The target is an Actinomycetota protein containing the allosteric (dimerisation) domain of 2-isopropylmalate synthase, LeuA; the sequence used may be just one domain.

Target sequence: MFERPAIISIEESAAEDHTRVAITLSWHDERYRGEAVGLSDPALRPRLVGEATLRAVEQVAHNRIRLRLGAVATTDLGPSQVAMAQVELDGDNGPFVGSALLKDRDASAATVRAVLDAINRRLEQVL

Starting nanobody (VHH): EVQLVESGGGLVQAGGSLRLSCAASGFERGILLMYWYRQAPGKEREWVAAIDSFSNTLYADSVKGRFTISRDNSKNTVYLQMNSLKPEDTAVYYCNVRVITPGGREEEYWGQGTQVTVSS

Backbone model:
């Protein structure tokens, strides 16, 4: 498997009417941060996590790629829960799909991993 | 230099429809959160609907299924489609925009309001 950025932190702060998510990734001893702000609703939280992750990945790539989040979801797969993400890359045929199992019911971390999984092969071409 | 201009209010019979618009100008960065509020005579201002930069929406229970918020990012404009209007919807409707910086600082802007009157 090709090396991929590692998760340093997932910061979530919720006000009554909006939520801010910040994701910090590590790549080759450097740290890269992405943020997203949206409406406060538990059902919308995975999308904010995915959006912030894409902003962080764009920083890892030094803005050489532009990414859009198509969808995120969490679903049961037998006894496990799986996060799934659909990502689009400007100028490339897509969409790309990724997934990751939830560990300890941590949907945010799984969502970040699912997003990274979706674009892993394309990151190899840019990084 | 920020301006919010509401339009589309007016007089309509119960059961009718109106579409409100709020055009935003003077923002250096994208608008993250856009809201509609309303205030009826003698009542407190209440939230009606919200939309974020990803087009996710939330509605007050009193308007769910009847009102639809949407936005056109190319025009920096938010809309409120109001269907099946009731006399209880009579109010001044206000557009509200929130800009949240990367550091989490919040700036809030209000329009002047547009009157909606629903007759029985």
């Amino acid at each position: 498997m090709f090396e991929r950025p590692a998760i340093i932190s997932i910061e979530e702060s919720a006000a009554e009417d909006h939520t801010r998510v910040a994701i910090t990734l590590s790549w080759h001893d450097e740290r890269y941060r992405g943020e997203a702000v949206g409406l406060s609703d538990p059902a919308l939280r995975p999308r904010l996590v995915g959006e912030a992750t894409l902003r962080a990945v764009e920083q890892v790539a030094h803005n050489r790629i532009r990414l859009r989040l198509g969808a995120v979801a969490t679903t049961d797969l037998g006894p496990s829960q799986v996060a799934m993400a659909q990502v689009e890359l400007d100028g490339d045929n897509g969409p790309f799909v990724g997934s990751a199992l939830l560990k300890d019911r941590d949907a945010s971390a799984a969502t970040v991993r699912a997003v990274l999984d979706a674009i892993n092969r394309r990151l190899e071409q840019v990084l | 230099e920020v301006q919010l201009v509401e339009s589309g209010g007016g007089l309509v019979q119960a059961g009718g429809s109106l579409r409100l618009s709020c055009a935003a100008s003077g923002f250096e960065r994208g608008i993250l959160l856009m809201y509609w509020y309303r205030q009826a005579p003698g009542k407190e201002r209440e939230w009606v609907a919200a939309i974020d930069s990803f087009s996710n929406t939330l509605y007050a229970d009193s308007v769910k299924g009847r009102f639809t918020i949407s936005r056109d990012n190319s025009k920096n404009t938010v809309y409120l489609q109001m269907n099946s209007l009731k006399p209880e919807d009579t109010a001044v409707y206000y557009c509200n925009v929130r800009v949240i910086t990367p550091g989490g600082r919040e700036e809030e802007y209000w329009g002047q309001g547009t009157q909606v009157t629903v007759s029985s």

The target's site spans strand residues H18, R20 and E35 to L39, the loop residue D17, and helical residues L44, L48 and E51. Numbering is sequential along each chain, with no antibody scheme. All structures and outcomes here are computed predictions, not measurements. Each mutant is made from, and compared with, the best design so far, called the template.

The first mutant combines L33H and Y35G in CDR1 with G104A and E106Y in CDR3, and it scores below the template. Position 33 trades the target's H18 and G38 for L39, while Y106 hydrogen-bonds to the target's H18. The nanobody shifts, and its D52 loses a hydrogen bond to the target's L39 backbone. That displacement may outweigh the new contacts, but no single mutation can be blamed.

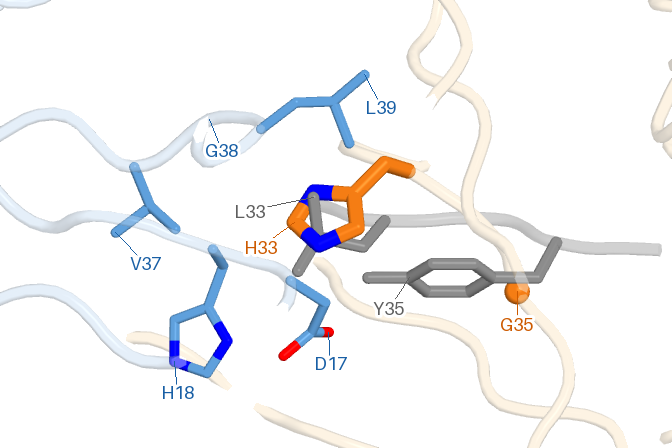
L33H and Y35G near the target's D17, H18 and V37 to L39, with old side chains gray, new ones orange and target residues blue. In every panel, a dashed line is a polar contact in that particular model; the text counts only contacts that most of the models share.

I100F, in CDR3, is predicted to be helpful. Isoleucine lies against the target's H18 and V37, and phenylalanine reaches R20 as well. A broad ring probably covers this strand surface better, even though the nanobody's L32 and L33 each give up a contact. F100 joins the template.

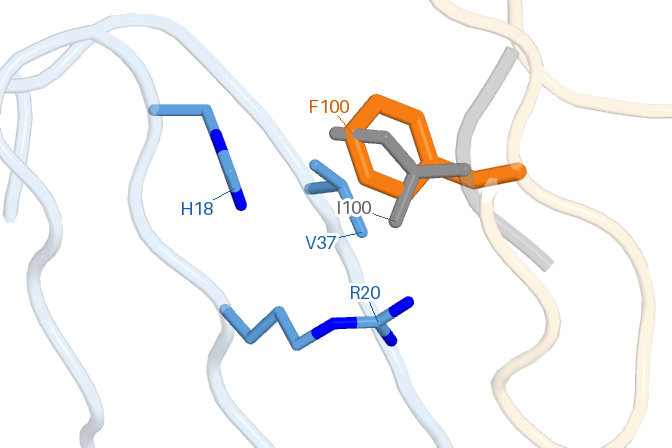
I100F with the target's H18, R20 and V37.

N56V, in CDR2, ranks lower. Both side chains rest on the target's L44, and the nanobody's Y35 gains a hydrogen bond to the target's D17. These contacts do not explain the drop, and N56 stays.

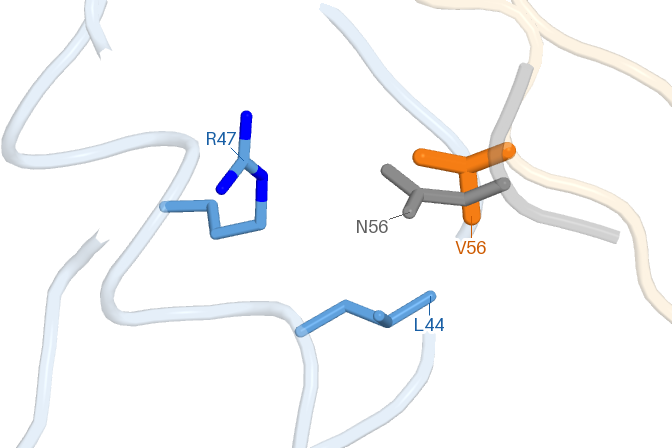
N56V with the target's L44 and R47.

The mutant carrying S53P, F54Y and L58G in CDR2 and R98K in CDR3 scores above the template. Y54 keeps the ring against the target's L48 and E51 and adds a hydrogen bond to its V37 backbone. K98 preserves the salt bridge to the target's D17, P53 remains peripheral, and G58 sheds most of leucine's contact. The nanobody's I31 also settles onto the target's A36 and V37. The credit cannot be divided, and all four mutations are carried forward.

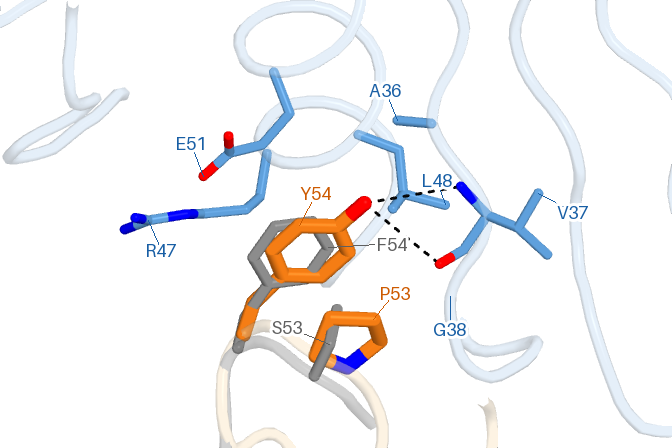
F54Y and S53P with the target's A36 to G38, R47, L48 and E51.

S55L, in CDR2, leaves the ranking about the same. Neither residue makes lasting contact with the target, so the added hydrophobic surface apparently has nothing to cover. The template keeps serine.

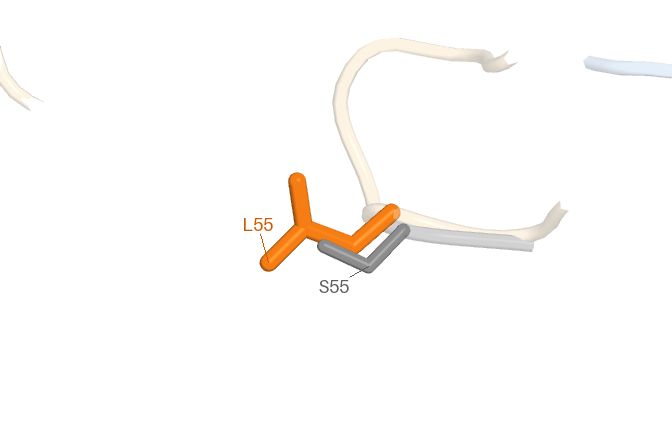
S55L, with no target residue close enough to draw.

Together, D52W, N56V, K98Y and F100L have a strongly negative predicted effect. No reliable binding arrangement emerges, so new contacts cannot be read. The mutations replace the aspartate that hydrogen-bonds to the target's L39 backbone, the lysine paired with its D17, and the ring over its H18 and V37. Any of these losses could contribute.

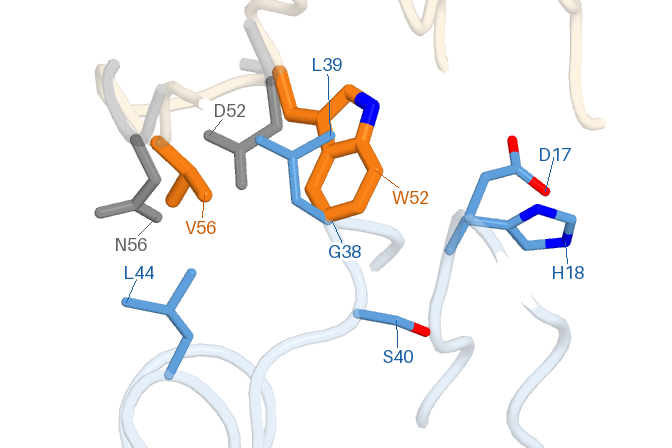
D52W and N56V, laid onto the earlier design's pose, with the target's D17, H18, G38 to S40 and L44.

D52F alone ranks far lower, again without a dependable pose. In the template, this CDR2 aspartate fits against the target's G38 and L39 and bonds to the L39 backbone. Phenylalanine cannot supply that side-chain hydrogen bond and is probably too bulky so close to the strand.

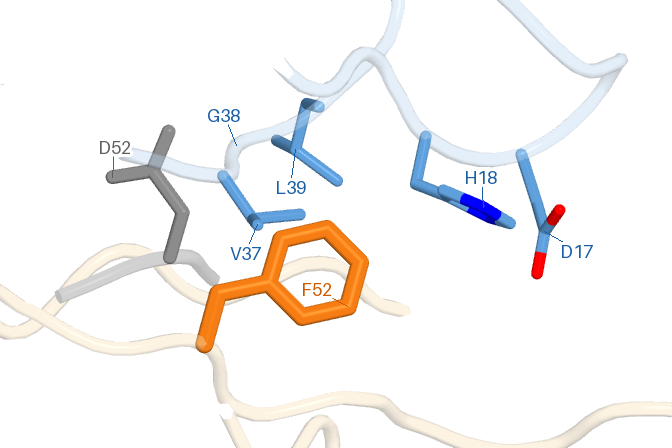
D52F with the target's D17, H18 and V37 to L39.

T101R, in CDR3, is predicted to be harmless but brings no gain. Threonine has no stable contact, whereas R101 makes a backbone hydrogen bond with the target's R20. That bond appears to add little, and T101 is retained.

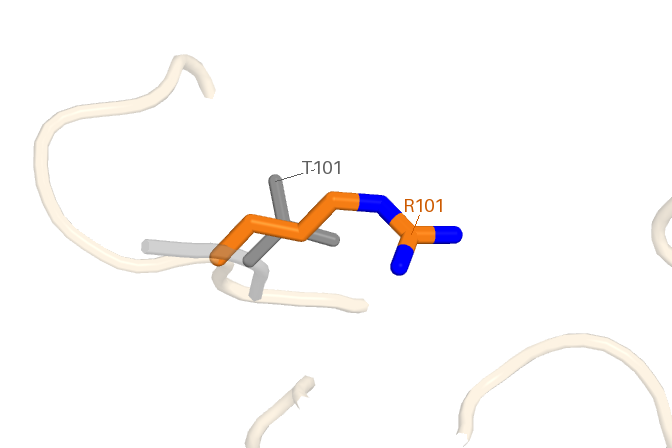
T101R, with no target residue near enough to show.

For E106R, also in CDR3, the predicted effect is negative. Glutamate only grazes the target's H18, while arginine forms a salt bridge with its D17. However, D17 already pairs with the nanobody's K98, and the nanobody's Y35 now bonds to the D17 backbone instead of the side chain. A second positive charge may disturb an already satisfied group.

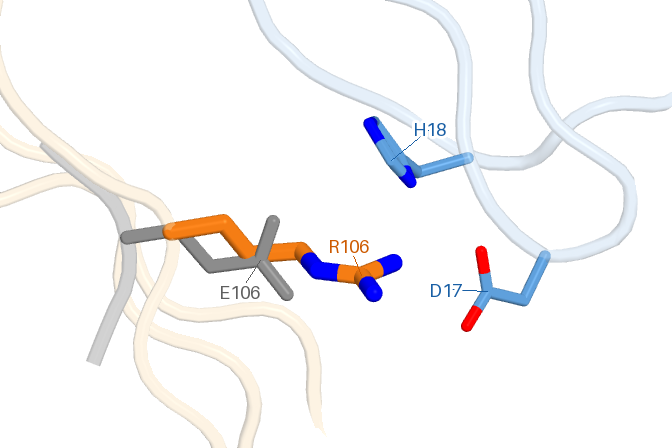
E106R with the target's D17 and H18.

K98N scores below the template. The salt bridge to the target's D17 disappears, leaving only a glancing contact. Asparagine is shorter and uncharged, which suggests that this position needs reach and a positive charge, both shared by lysine and the original arginine.

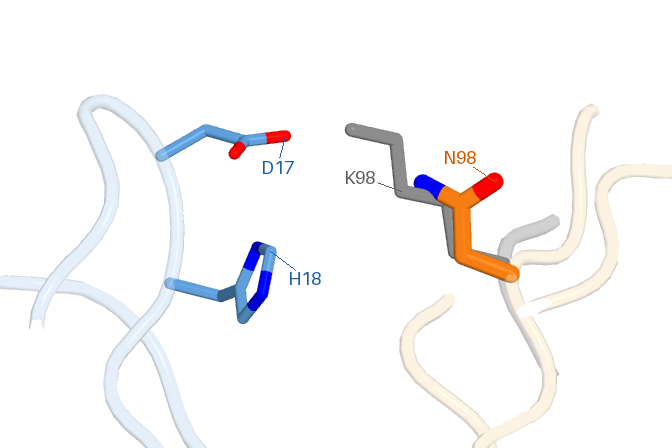
K98N with the target's D17 and H18.

D52W on its own is predicted to be very harmful. The fit against the target's G38 and the bond to its L39 backbone give way to a complex that cannot be placed with confidence. As with phenylalanine, a large ring seems unable to replace the small polar group. This mutation would suffice to explain the collapse of the earlier mutant containing it.

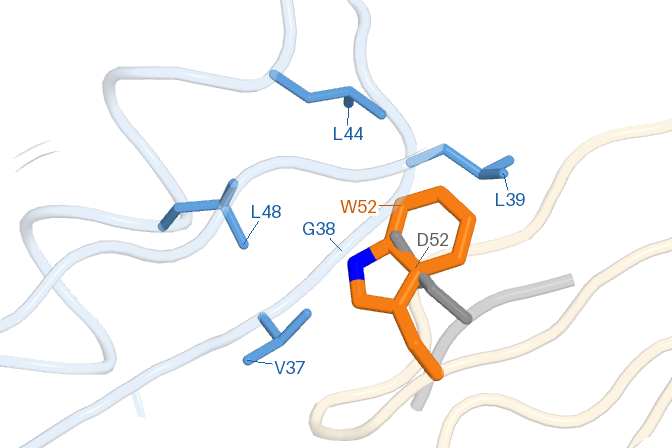
D52W with the target's V37 to L39, L44 and L48.

Y35E, in CDR1, ranks lower. Tyrosine hydrogen-bonds to the target's D17, whereas glutamate puts a negative charge beside that aspartate. Repulsion is the likely cost, and the nanobody's I31 and L33 also lose some of their packing along the target's A36 to G38.

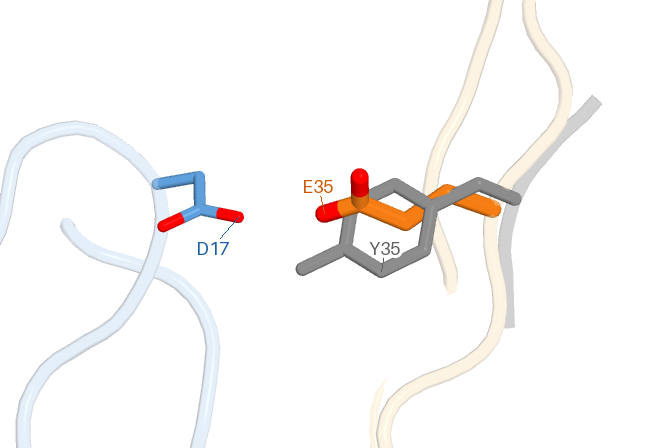
Y35E with the target's D17.

N56V, tried again on the current template, scores above it. Asparagine touches only the target's L44, while valine now contacts both L39 and L44, a pair suited to a small hydrophobic side chain. The nanobody's Y54 loses its hydrogen bond, evidently an affordable loss. Valine did not reach L39 in the earlier attempt, so its benefit probably depends on the intervening mutations, perhaps nearby L58G. V56 enters the template.

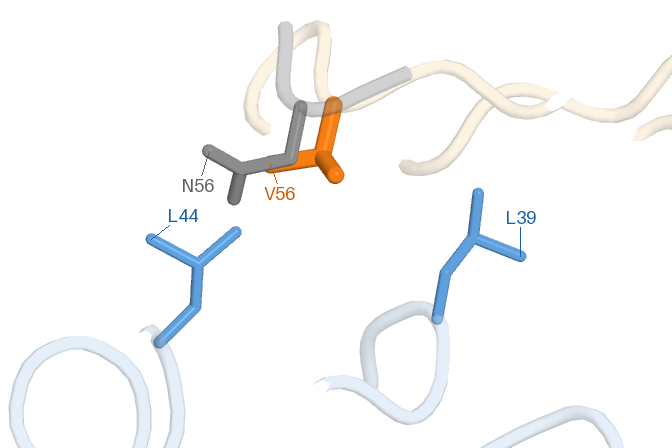
N56V with the target's L39 and L44.

Combining L32A in CDR1 with P53N, Y54F and G58K in CDR2 makes little difference to the ranking. A32 picks up the target's V37, and K58 lies on its L39 and bonds to its S40 backbone, but the nanobody's I31 loses its packing. F54 covers the target's L48 and E51 as tyrosine does, suggesting that the ring matters more than the hydroxyl. Gains and losses may cancel, and the template stands.

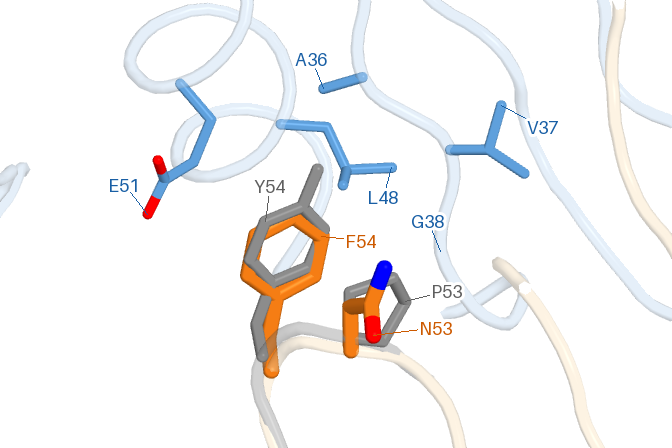
Y54F and P53N with the target's A36 to G38, L48 and E51.

With I31T and L33I in CDR1 and R105G and E106Y in CDR3, the predicted effect is neutral. T31 holds the target's V37 but not A36, and I33 moves from the target's H18 and V37 to G38 and L39. G105 makes a backbone hydrogen bond with the target's R20, and Y106 rests on its H18, while the nanobody's V56 loses the target's L39. Contacts seem redistributed rather than improved, and none of these mutations is kept.

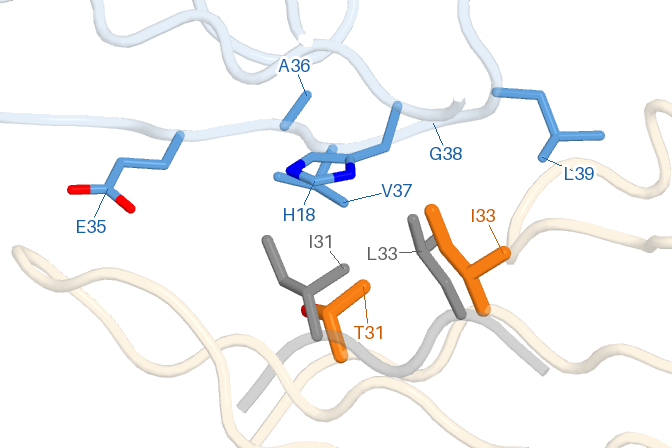
L33I and I31T with the target's H18 and E35 to L39.

The mutant with L33F, V56I, T101R and E107D ranks far lower and yields no trustworthy pose. In the template, L33 packs against the target's H18 and V37, and V56 against its L39 and L44, so larger residues may crowd these spots. T101R was harmless alone and E107 has no persistent contact, making them less likely causes, though the culprit is not isolated.

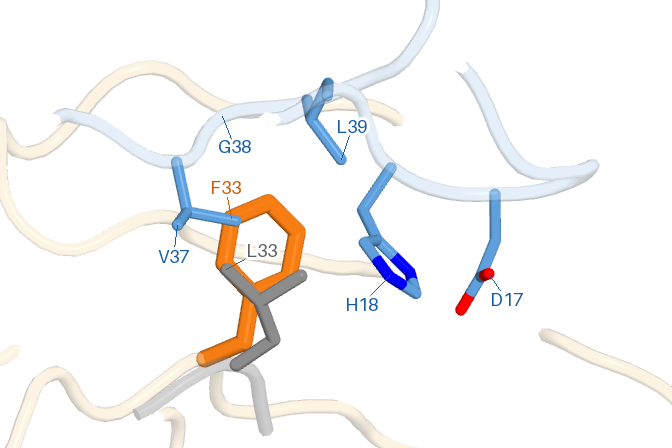
L33F with the target's D17, H18 and V37 to L39.

I31T, Y35E, T101L and R105L together score far below the template. E35 of the nanobody again sets like charge beside the target's D17, and T31 loses the target's A36 and V37. L101 stays marginal, and L105 adds a backbone hydrogen bond with the target's R20. Y35E was unfavorable alone, and weakened CDR1 packing may compound it.

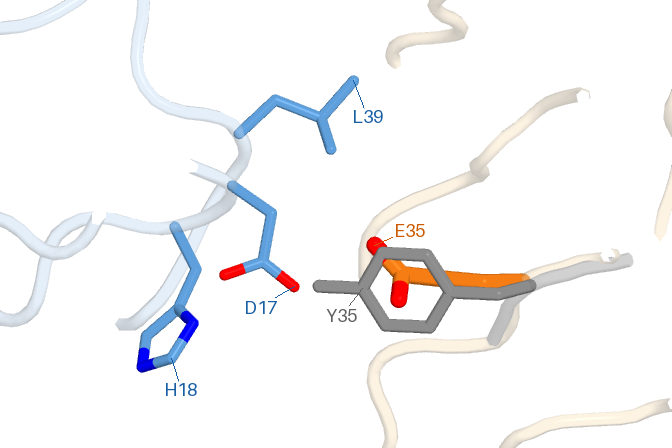
Y35E with the target's D17, H18 and L39.

S55L, repeated with V56 beside it, ranks level with the template. Like serine, leucine still makes no steady contact with the target, and it is not adopted.

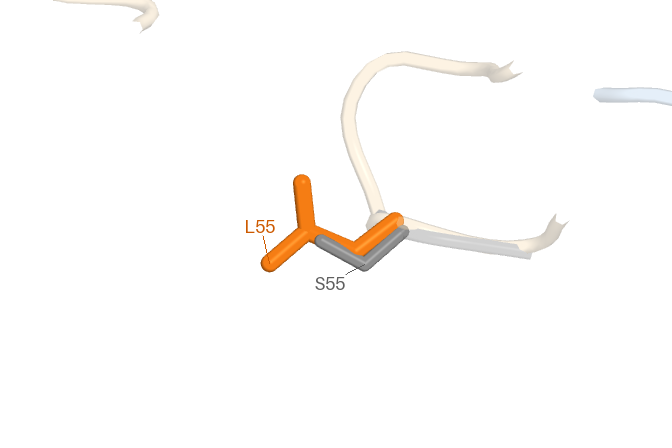
S55L, with no target residue within drawing range.

The best design overall carries S53P, F54Y, N56V, L58G, R98K and I100F. It ranks far above the starting nanobody, and its interface is predicted with confidence.

Final sequence: EVQLVESGGGLVQAGGSLRLSCAASGFERGILLMYWYRQAPGKEREWVAAIDPYSVTGYADSVKGRFTISRDNSKNTVYLQMNSLKPEDTAVYYCNVKVFTPGGREEEYWGQGTQVTVSS

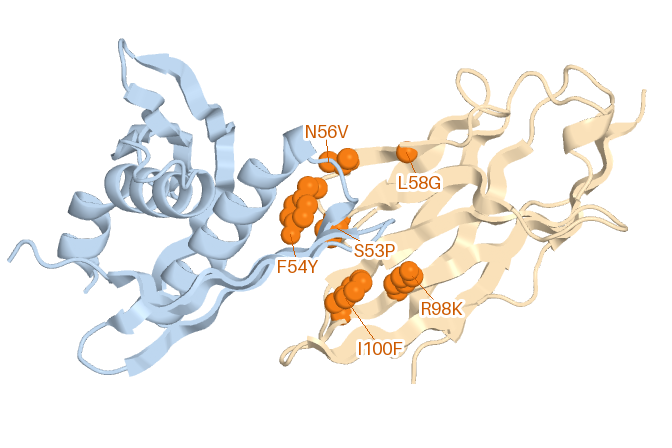
The whole final complex, with the target pale blue, the nanobody pale orange and side chains that differ from the start as orange spheres.

Against this target, the predictions favor two polar anchors surrounded by well-fitted packing. One is the nanobody's D52, small and hydrogen-bonded to the target's L39 backbone. The other pairs the target's D17 with a long positive side chain at nanobody position 98 and a hydrogen-bonding tyrosine at 35. Around them, the favored residues are phenylalanine at 100 over the target's H18, R20 and V37, an aromatic ring at 54 against its L48 and E51, and valine at 56, provided it reaches both its L39 and L44. The nanobody's aliphatic I31, L33 and A50 complete the cover of the target's strands.

The predictions disfavor bulky rings at nanobody position 52, an acid at 35, loss of charge at 98 and arginine at 106. Larger residues at 33 and 56 deserve caution, though they were tried only in combination. Leucine at 55 and arginine at 101, on the fringe of the interface, offer no predicted advantage.